A phenylalanine in a helix near the C terminus was the focal point of the binding site on the target, the mRNA interferase MazF from Glycomyces. The binder was a nanobody (VHH). All structures were modelled, and all binding outcomes were predicted from them rather than measured.

Target sequence: MSPEGSKSEQRLLKRGEVYMHTPTGKRVVVLSDDRFNAATHTGRVLVAPLGRRPGPSSVPCGDQDPVGGFVHVAELGQATVGSLADCACMLSGRTMEHLNRALVTLFDLPY

Starting nanobody: EVQLVESGGGLVQAGGSLRLFCAASGFTSSNYISAWLRQAPGKRREWVAMIIDVNLPIYADSVKDRFTISRDNAKNTVSLQMNSLKPEDTAIYFCAALSLDVGTGIQRIVHWGQGTQVTVSS

The predicted pose of the binder on its target:
């Protein structure tokens, strides 16, 4: 038996958790919902990268977040569950509400 | 090639209900976001509702509690149930979807339907 949680082929990834994306070395925030994440058929989840600088449609982490930086919603993509390591934290509900609103910009709405 | 085709638009009296459908084809990934947007004559296009996968609907304030977005992956359809319709809901309604490549890069492609007219008479 594996010595740690690899008995489960998929970890329980939760929306709002921050992980290290091993192939890129960047932190990413999980944006797909918990039920999708638990049952993903492709082994992939939706993520957005955290960066140190603001950018288009970026959402700043706030005082209640355990990490600083900016969530770059415009760079939304997919990552395999196995490529996500070292979960350190969960973003606050307030930051996730701002992320929800920022997601509309993915549809190129005029500002 | 991804195609989105809206249906279900028409003329309805204020206070009535209407259900829009968006048939999607050509997607190769299940990890996408679907949305409904609308554009009234002389106005900018505005967001109405969005759904992440099938479980996380998000609504504009103006339609919250009156409209319901849902997605059926087995049928490749997204629908918008519109209740308690008002003349202000009169618009062309567009289905949109975000698709993502299965590969390792971040690639975002937004697909648009042609739109369906909804007219709410007073």
């Amino acid at each position: 038996m594996s010595p740690e949680g690899s008995k489960s082929e998929q970890r329980l990834l939760k929306r709002g958790e921050v992980y290290m994306h091993t192939p890129t070395g960047k932190r990413v925030v999980v944006l797909s919902d918990d039920r999708f994440n638990a049952a993903t058929h492709t082994g992939r989840v939706l993520v957005a990268p955290l960066g140190r600088r603001p950018g288009p449609s970026s959402v700043p982490c706030g005082d209640q977040d355990p990490v600083g930086g900016f969530v770059h919603v415009a760079e939304l993509g997919q990552a395999t569950v196995g490529s996500l390591a070292d979960c350190a934290c969960m973003l606050s509900g307030r930051t996730m509400e701002h992320l929800n609103r920022a997601l509309v910009t993915l549809f190129d709405l005029p500002y | 090639e991804v195609q989105l085709v809206e249906s279900g638009g028409g003329l309805v009296q204020a206070g009535g209900s209407l259900r829009l459908f968006c048939a999607a084809s050509g997607f190769t990934s299940s990890n996408y976001i679907s949305a409904w947007l609308r554009q009234a004559p002389g106005k900018r296009r505005e967001w109405v509702a969005m759904i992440i996968d099938v479980n996380l609907p998000i609504y504009a304030d103006s339609v919250k509690d009156r409209f319901t977005i849902s997605r059926d992956n087995a049928k490749n359809t997204v629908s918008l149930q519109m209740n308690s319709l008002k003349p202000e809901d009169t618009a062309i309604y567009f289905c949109a979807a975000l698709s993502l490549d299965v590969g390792t890069g971040i690639q975002r492609i937004v697909h648009w339907g042609q739109g369906t007219q909804v007219t709410v008479s007073s």

Residues were numbered sequentially along each chain, without an antibody scheme. Initially, target Phe107 was surrounded by binder Ile33 and Ala35 (CDR1), Met50 (CDR2), and Ala96, Leu98 and Val110 (CDR3). Binder framework residues Leu37 and Trp47 met target Leu109 and Val104, respectively. At each step, a script made swaps in the best nanobody so far, called the working design, and only variants that improved on it were carried forward.

## Step 1: positions 50 and 52

The Met50→Tyr/Ile52→Trp variant was predicted to bind far less strongly. Binder Met50 had rested against target Leu103, Val104 and Phe107, with binder Ile52 also on Leu103. The variant could not be placed reliably, so its contacts were unknown. Bulky rings may have fitted this helix face poorly.

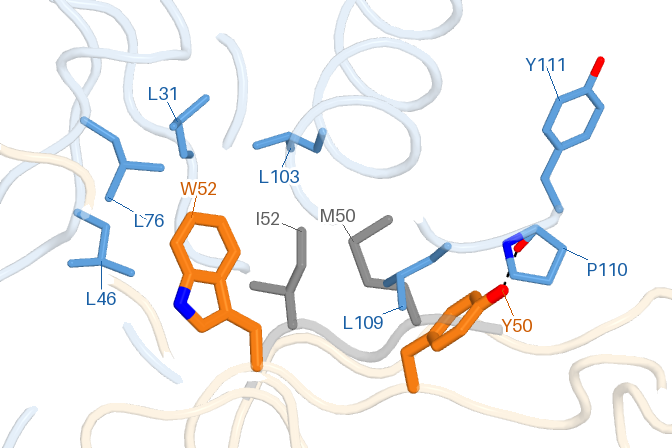
Ile52→Trp and Met50→Tyr, with old side chains in gray, new ones in orange, and target residues including Leu31, Leu103 and Leu109 in blue. Each close-up shows one of several predicted models, with close polar atoms joined by dashes; some don't hold up in repeat predictions, and the text doesn't count them.

## Step 2: positions 50 and 103

As a variant of the working design, Met50→Gly/Gly103→Lys was a much weaker predicted binder. No dependable complex emerged. Glycine removed the side chain that had covered target Leu103, Val104 and Phe107, a plausible cause. Binder Gly103 had made no consistent contact, although the incoming lysine could also have interfered.

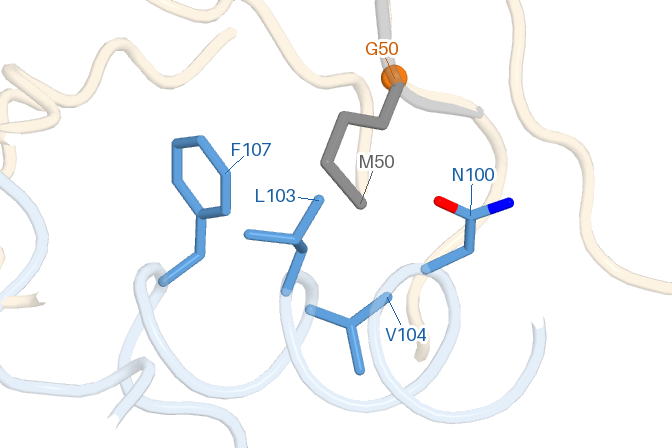
Met50→Gly, overlaid on the earlier pose, with target Asn100, Leu103, Val104 and Phe107.

## Step 3: positions 29, 33 and 102

Against the target, Ser29→Thr/Ile33→Pro/Val102→Glu made for a far worse binder in the models. Binder Ile33 had contacted target Phe107, whereas Ser29 and Val102 lay at the fringe of the interface. The variant's placement was uncertain. Proline, which lacks a backbone NH, may have distorted CDR1, but its effect was not isolated.

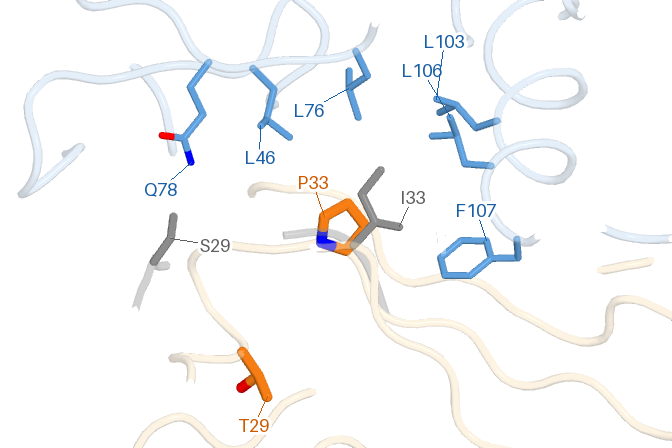
Ile33→Pro and Ser29→Thr, overlaid on the earlier pose, with target Gln78, Leu106 and Phe107.

## Step 4: positions 97 and 100

The Ala97→Met/Leu100→Gln variant was expected to bind much less strongly. Binder Leu100 had sat among target Leu46, Leu76 and Gln78, while binder Ala97 only grazed target Phe107. Without a trustworthy new pose, both a polar amide on a largely hydrophobic patch and extra bulk at position 97 remained possible causes.

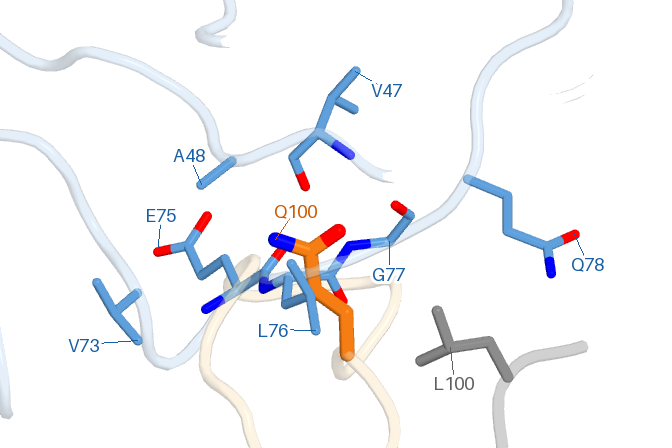
Leu100→Gln, overlaid on the earlier pose, with target Leu76, Gly77 and Gln78.

## Step 5: positions 50 and 56

Relative to the working design, Met50→Tyr/Leu56→Ile was computed to be a far weaker binder. Its contacts could not be assigned. Binder Leu56, previously against target Arg15, changed only conservatively. Together with the earlier results, this suggested that methionine's flexible, nonpolar chain suited the target helix, although Met50 had not been swapped alone.

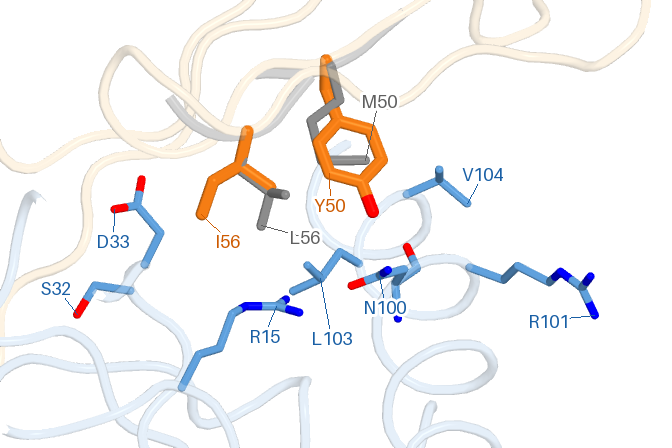
Met50→Tyr and Leu56→Ile, overlaid on the earlier pose, with target Arg15, Leu103 and Val104.

## Step 6: positions 55, 101 and 106

Asn55→Arg/Asp101→Tyr/Ile106→Tyr made for a much worse predicted binder. Binder Asn55 had touched target Asp33 and hydrogen-bonded to target Arg35, so an arginine there may have met charge repulsion. The tyrosines also added bulk at positions formerly near target Gln78 and Glu75. The modelled complex was too uncertain to distinguish these effects.

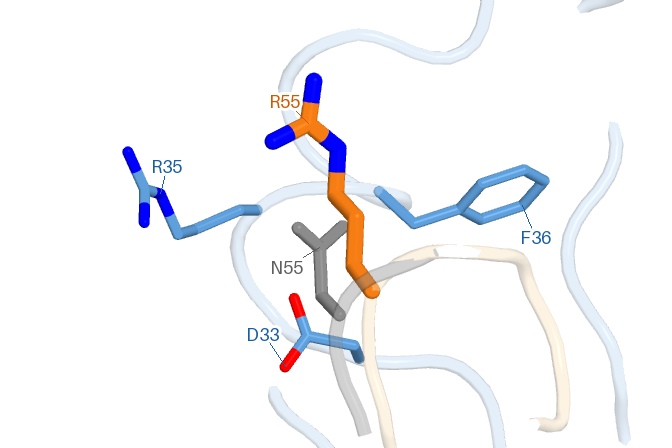
Asn55→Arg with target Asp33, Arg35 and Phe36.

## Step 7: positions 52 and 106

The Ile52→Phe/Ile106→Met variant was predicted to bind far less strongly. The isoleucines had contacted target Leu103 and Glu75, respectively, and the variant had no well-defined pose. As in step 1, an aromatic ring at binder position 52 may have been too large. The starting nanobody remained the working design.

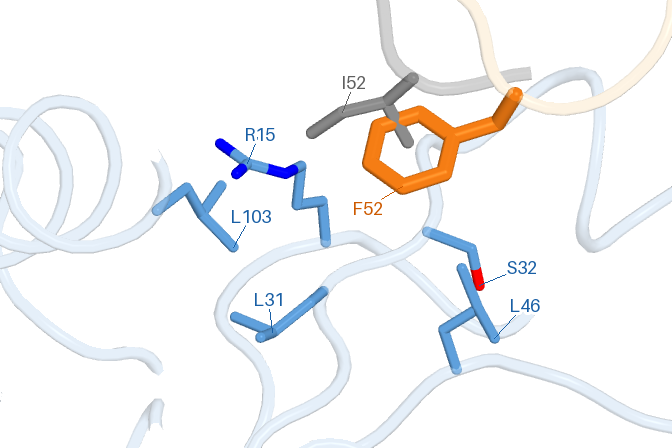
Ile52→Phe with target Leu31, Leu46 and Leu103.

## Step 8: positions 58 and 98

As a variant of the working design, Ile58→Leu/Leu98→Arg was a stronger predicted binder, and both swaps were kept. Binder Leu98 had lain against target Leu106 and Phe107. Arginine gave up the latter contact but stayed on Leu106 and hydrogen-bonded to its backbone, and binder Ile33 also reached Leu106. Position 58 loosened its contact with target Asn100, so the gain more plausibly came from arginine's combination of an aliphatic stem and a hydrogen-bonding tip.

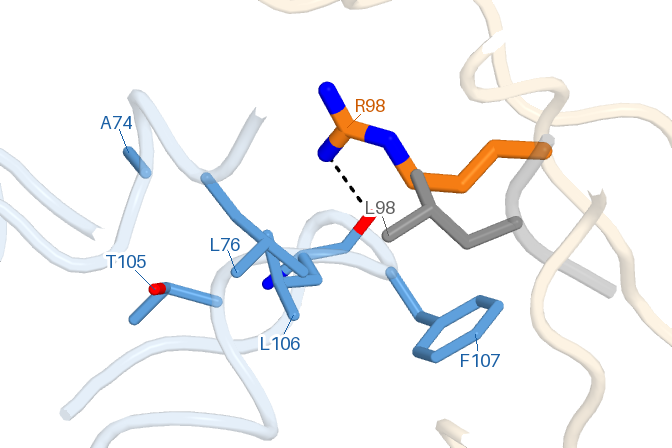
Leu98→Arg with target Ala74, Leu106 and Phe107.

## Step 9: positions 53 and 106

Against the target, Asp53→Glu/Ile106→Leu made for a worse binder in the models. Binder Asp53 had by now contacted target Ser32 and Phe36 and hydrogen-bonded to the backbone of target Asp33. Glutamate retained only Phe36, suggesting that its extra methylene misplaced the carboxylate. Neither residue at binder position 106 engaged the target consistently.

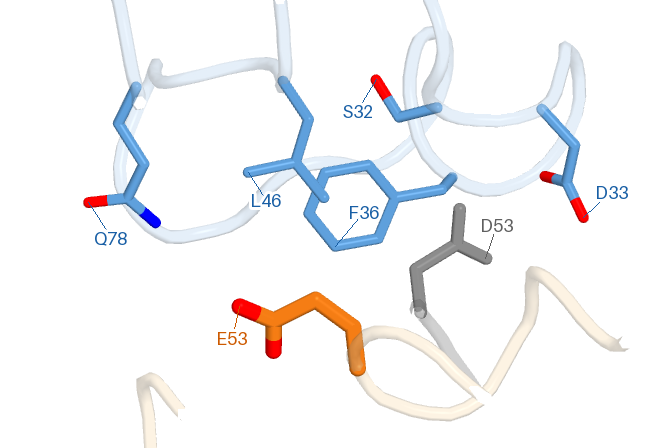
Asp53→Glu with target Ser32, Asp33 and Phe36.

## Step 10: positions 50, 55 and 106

The Met50→Gly/Asn55→Arg/Ile106→Lys variant was expected to bind much less strongly. It could not be positioned with confidence. Repeating swaps from steps 2 and 6, it presumably left the target helix uncovered and brought positive charge near target Arg35.

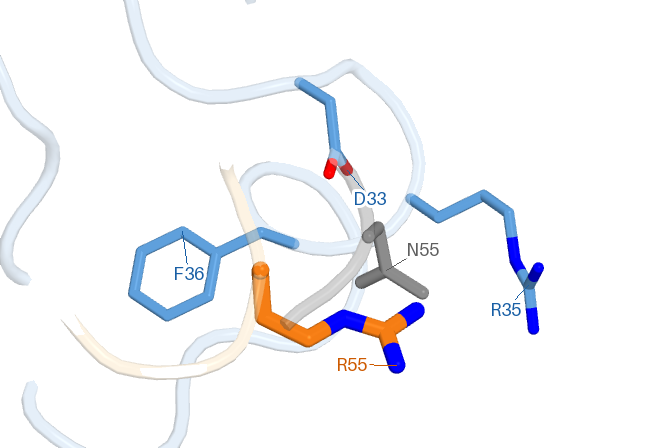
Asn55→Arg beside target Asp33, Arg35 and Phe36.

## Step 11: positions 100, 101 and 103

Relative to the working design, Leu100→Ile/Asp101→Pro/Gly103→Phe was computed to be a stronger binder and was adopted. Where glycine had made no lasting contact, binder Phe103 covered target His21, Val28, Val47, Pro49 and Gly77. Binder Ile100 kept target Leu46 and Gln78 while exchanging Leu76 for Gly77, and each new residue hydrogen-bonded through its backbone to target Gln78. The ring probably buried additional nonpolar surface, and proline may have stiffened the loop, but their shares could not be separated.

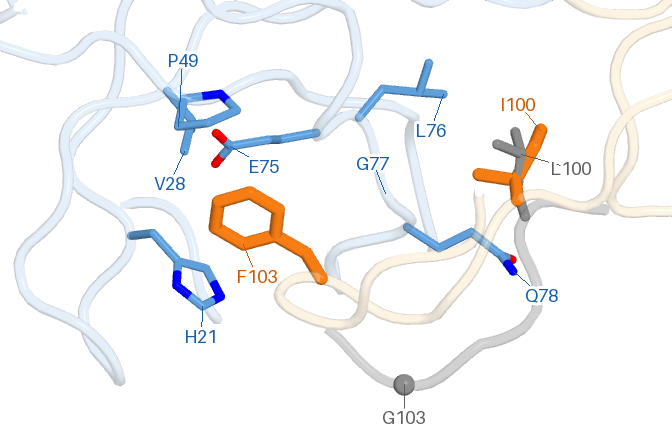
Gly103→Phe and Leu100→Ile, with the old binder overlaid on the new pose, beside target His21, Val28, Pro49 and Gln78.

## Step 12: positions 56, 100 and 101

Leu56→Tyr/Ile100→Tyr/Pro101→Ala made for a far worse predicted binder. Binder positions 100 and 101 lost their backbone hydrogen bonds to target Gln78, and Tyr100 no longer reached target Leu46. Binder position 56 shifted from target Arg15 to Ser32. A larger side chain and a more flexible backbone may together have unseated CDR3.

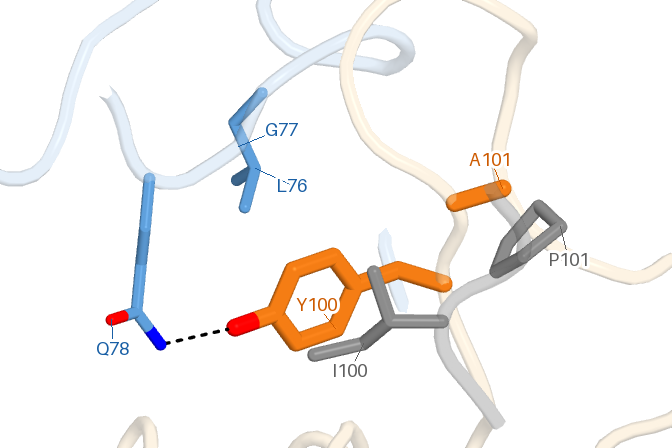
Ile100→Tyr and Pro101→Ala, with the old binder overlaid on the new pose, beside target Leu76, Gly77 and Gln78.

## Step 13: positions 31 and 98

The Asn31→Ser/Arg98→Lys variant was predicted to bind about as strongly and was not retained. Serine stayed against target Gln78 without asparagine's hydrogen bond. Binder Arg98 had by this stage bonded to the target backbone at Ala74 and lain against Leu106 and Phe107; lysine preserved that packing and bonded to the Leu106 backbone instead. New hydrogen bonds from binder Arg108 to the target backbone at Glu75 and Leu76 may have offset any loss.

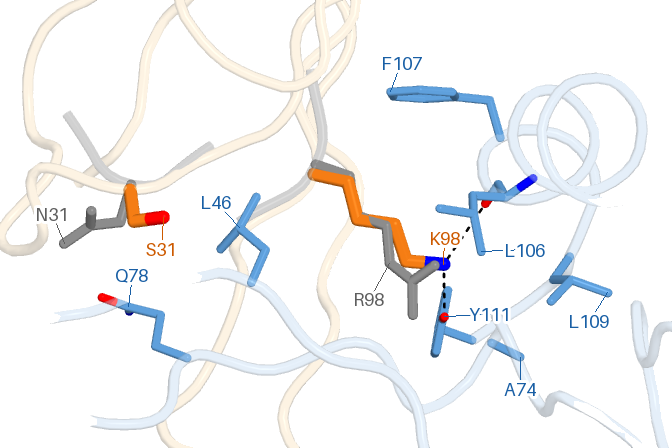
Arg98→Lys and Asn31→Ser with target Ala74, Gln78, Leu106 and Phe107.

## Step 14: positions 53 and 56

As a variant of the working design, Asp53→Asn/Leu56→Asn was a weaker predicted binder. Binder Asn53 lost the hydrogen bond to the target Asp33 backbone and only brushed target Phe36, while binder Asn56 scarcely reached target Arg15. Binder Asn31 also left target Gln78. Removing a negative charge near target Asp33 apparently did not compensate for these losses.

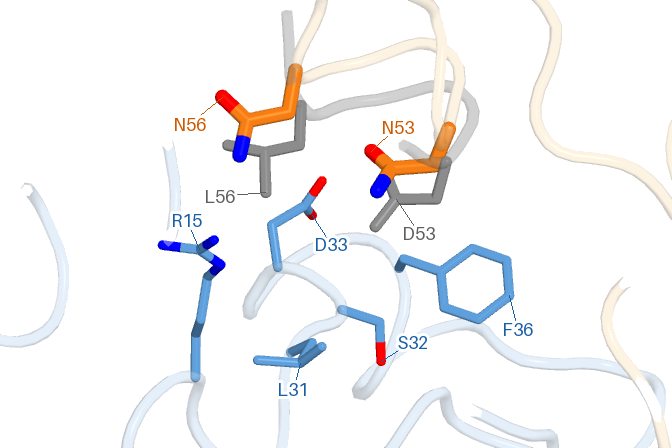
Asp53→Asn and Leu56→Asn with target Arg15, Asp33 and Phe36.

## Step 15: positions 33 and 110

Against the target, Ile33→Val/Val110→Ile made for a better binder in the models and became the working design. Both positions stayed on target Phe107. Binder position 33 exchanged target Leu76 for Leu106, and binder Ile52 moved from target Leu103 to Leu31. Shrinking one side chain while enlarging another may have refined the fit around the ring, though the contacts did not establish this.

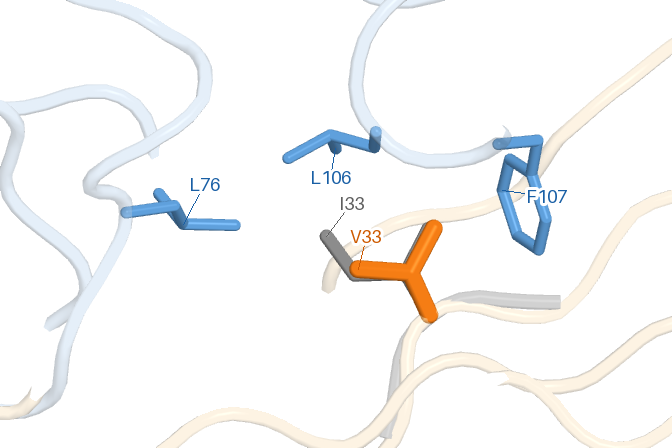
Ile33→Val with target Leu76, Leu106 and Phe107.

## Step 16: positions 31 and 33

The Asn31→Val/Val33→Ile variant was expected to bind less strongly. Binder Val31 gained target Leu46 but lost the hydrogen bond to target Gln78, and the restored Ile33 did not touch target Leu106. Binder Asp53 also lost its bond to the target backbone. The added hydrophobic contacts seemingly did not make up for those surrendered.

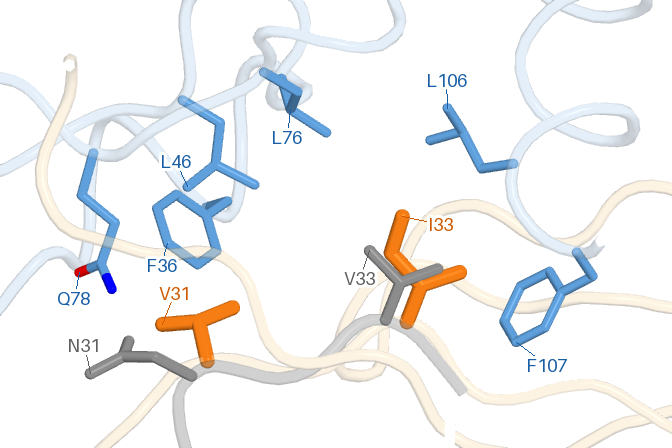
Val33→Ile and Asn31→Val with target Leu46, Gln78, Leu106 and Phe107.

## Step 17: positions 100 and 110

Relative to the working design, Ile100→Leu/Ile110→Val was computed to be a weaker binder. Both swaps restored starting residues. Binder Leu100 kept the backbone hydrogen bond to target Gln78, but both it and binder Phe103 lost target Gly77, while binder Val110 still met target Phe107. Isoleucine's β-branching at position 100, its greater volume at 110, or both may have given the closer fit.

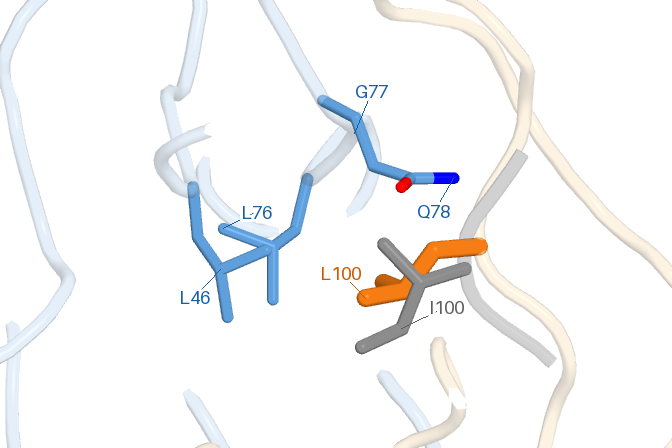
Ile100→Leu with target Leu46, Leu76, Gly77 and Gln78.

## Resulting design

The best design came from step 15 and was predicted to bind far more strongly than the starting nanobody. It carried Ile33→Val/Ile58→Leu/Leu98→Arg/Leu100→Ile/Asp101→Pro/Gly103→Phe/Val110→Ile.

Final sequence: EVQLVESGGGLVQAGGSLRLFCAASGFTSSNYVSAWLRQAPGKRREWVAMIIDVNLPLYADSVKDRFTISRDNAKNTVSLQMNSLKPEDTAIYFCAARSIPVFTGIQRIIHWGQGTQVTVSS

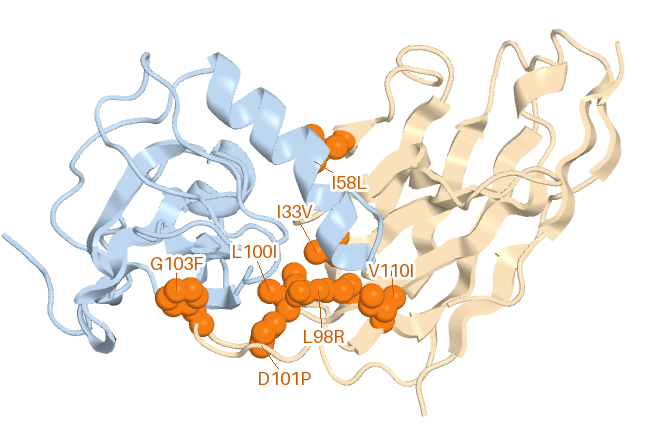
The final complex, with the target in pale blue, the binder in pale orange, and side chains that differ from the start as orange spheres.

## Preferences of the target

The predictions favored an aliphatic pocket around target Phe107, formed by binder Val33, Ala35, Met50, Ala96 and Ile110 and flanked by Leu37, Trp47 and Ile52. At binder position 98, they favored a long side chain able both to pack and to donate a hydrogen bond to the target backbone, as arginine and lysine did.

Along target Gly77 and Gln78, the preferred CDR3 combined Ile100, Pro101 and Phe103, pairing backbone hydrogen bonds with an aromatic ring over the neighboring hydrophobic patch. At the rim, the models favored binder Asn31 for target Gln78, the short carboxylate of binder Asp53 for the target Asp33 backbone, and binder Leu56 against target Arg15.

Binder residues to avoid were glycine or tyrosine at 50, aromatics at 52, proline at 33, glutamate or asparagine at 53, arginine at 55, and glutamine or tyrosine at 100. Because every variant combined swaps, these preferences for individual positions remained inferences.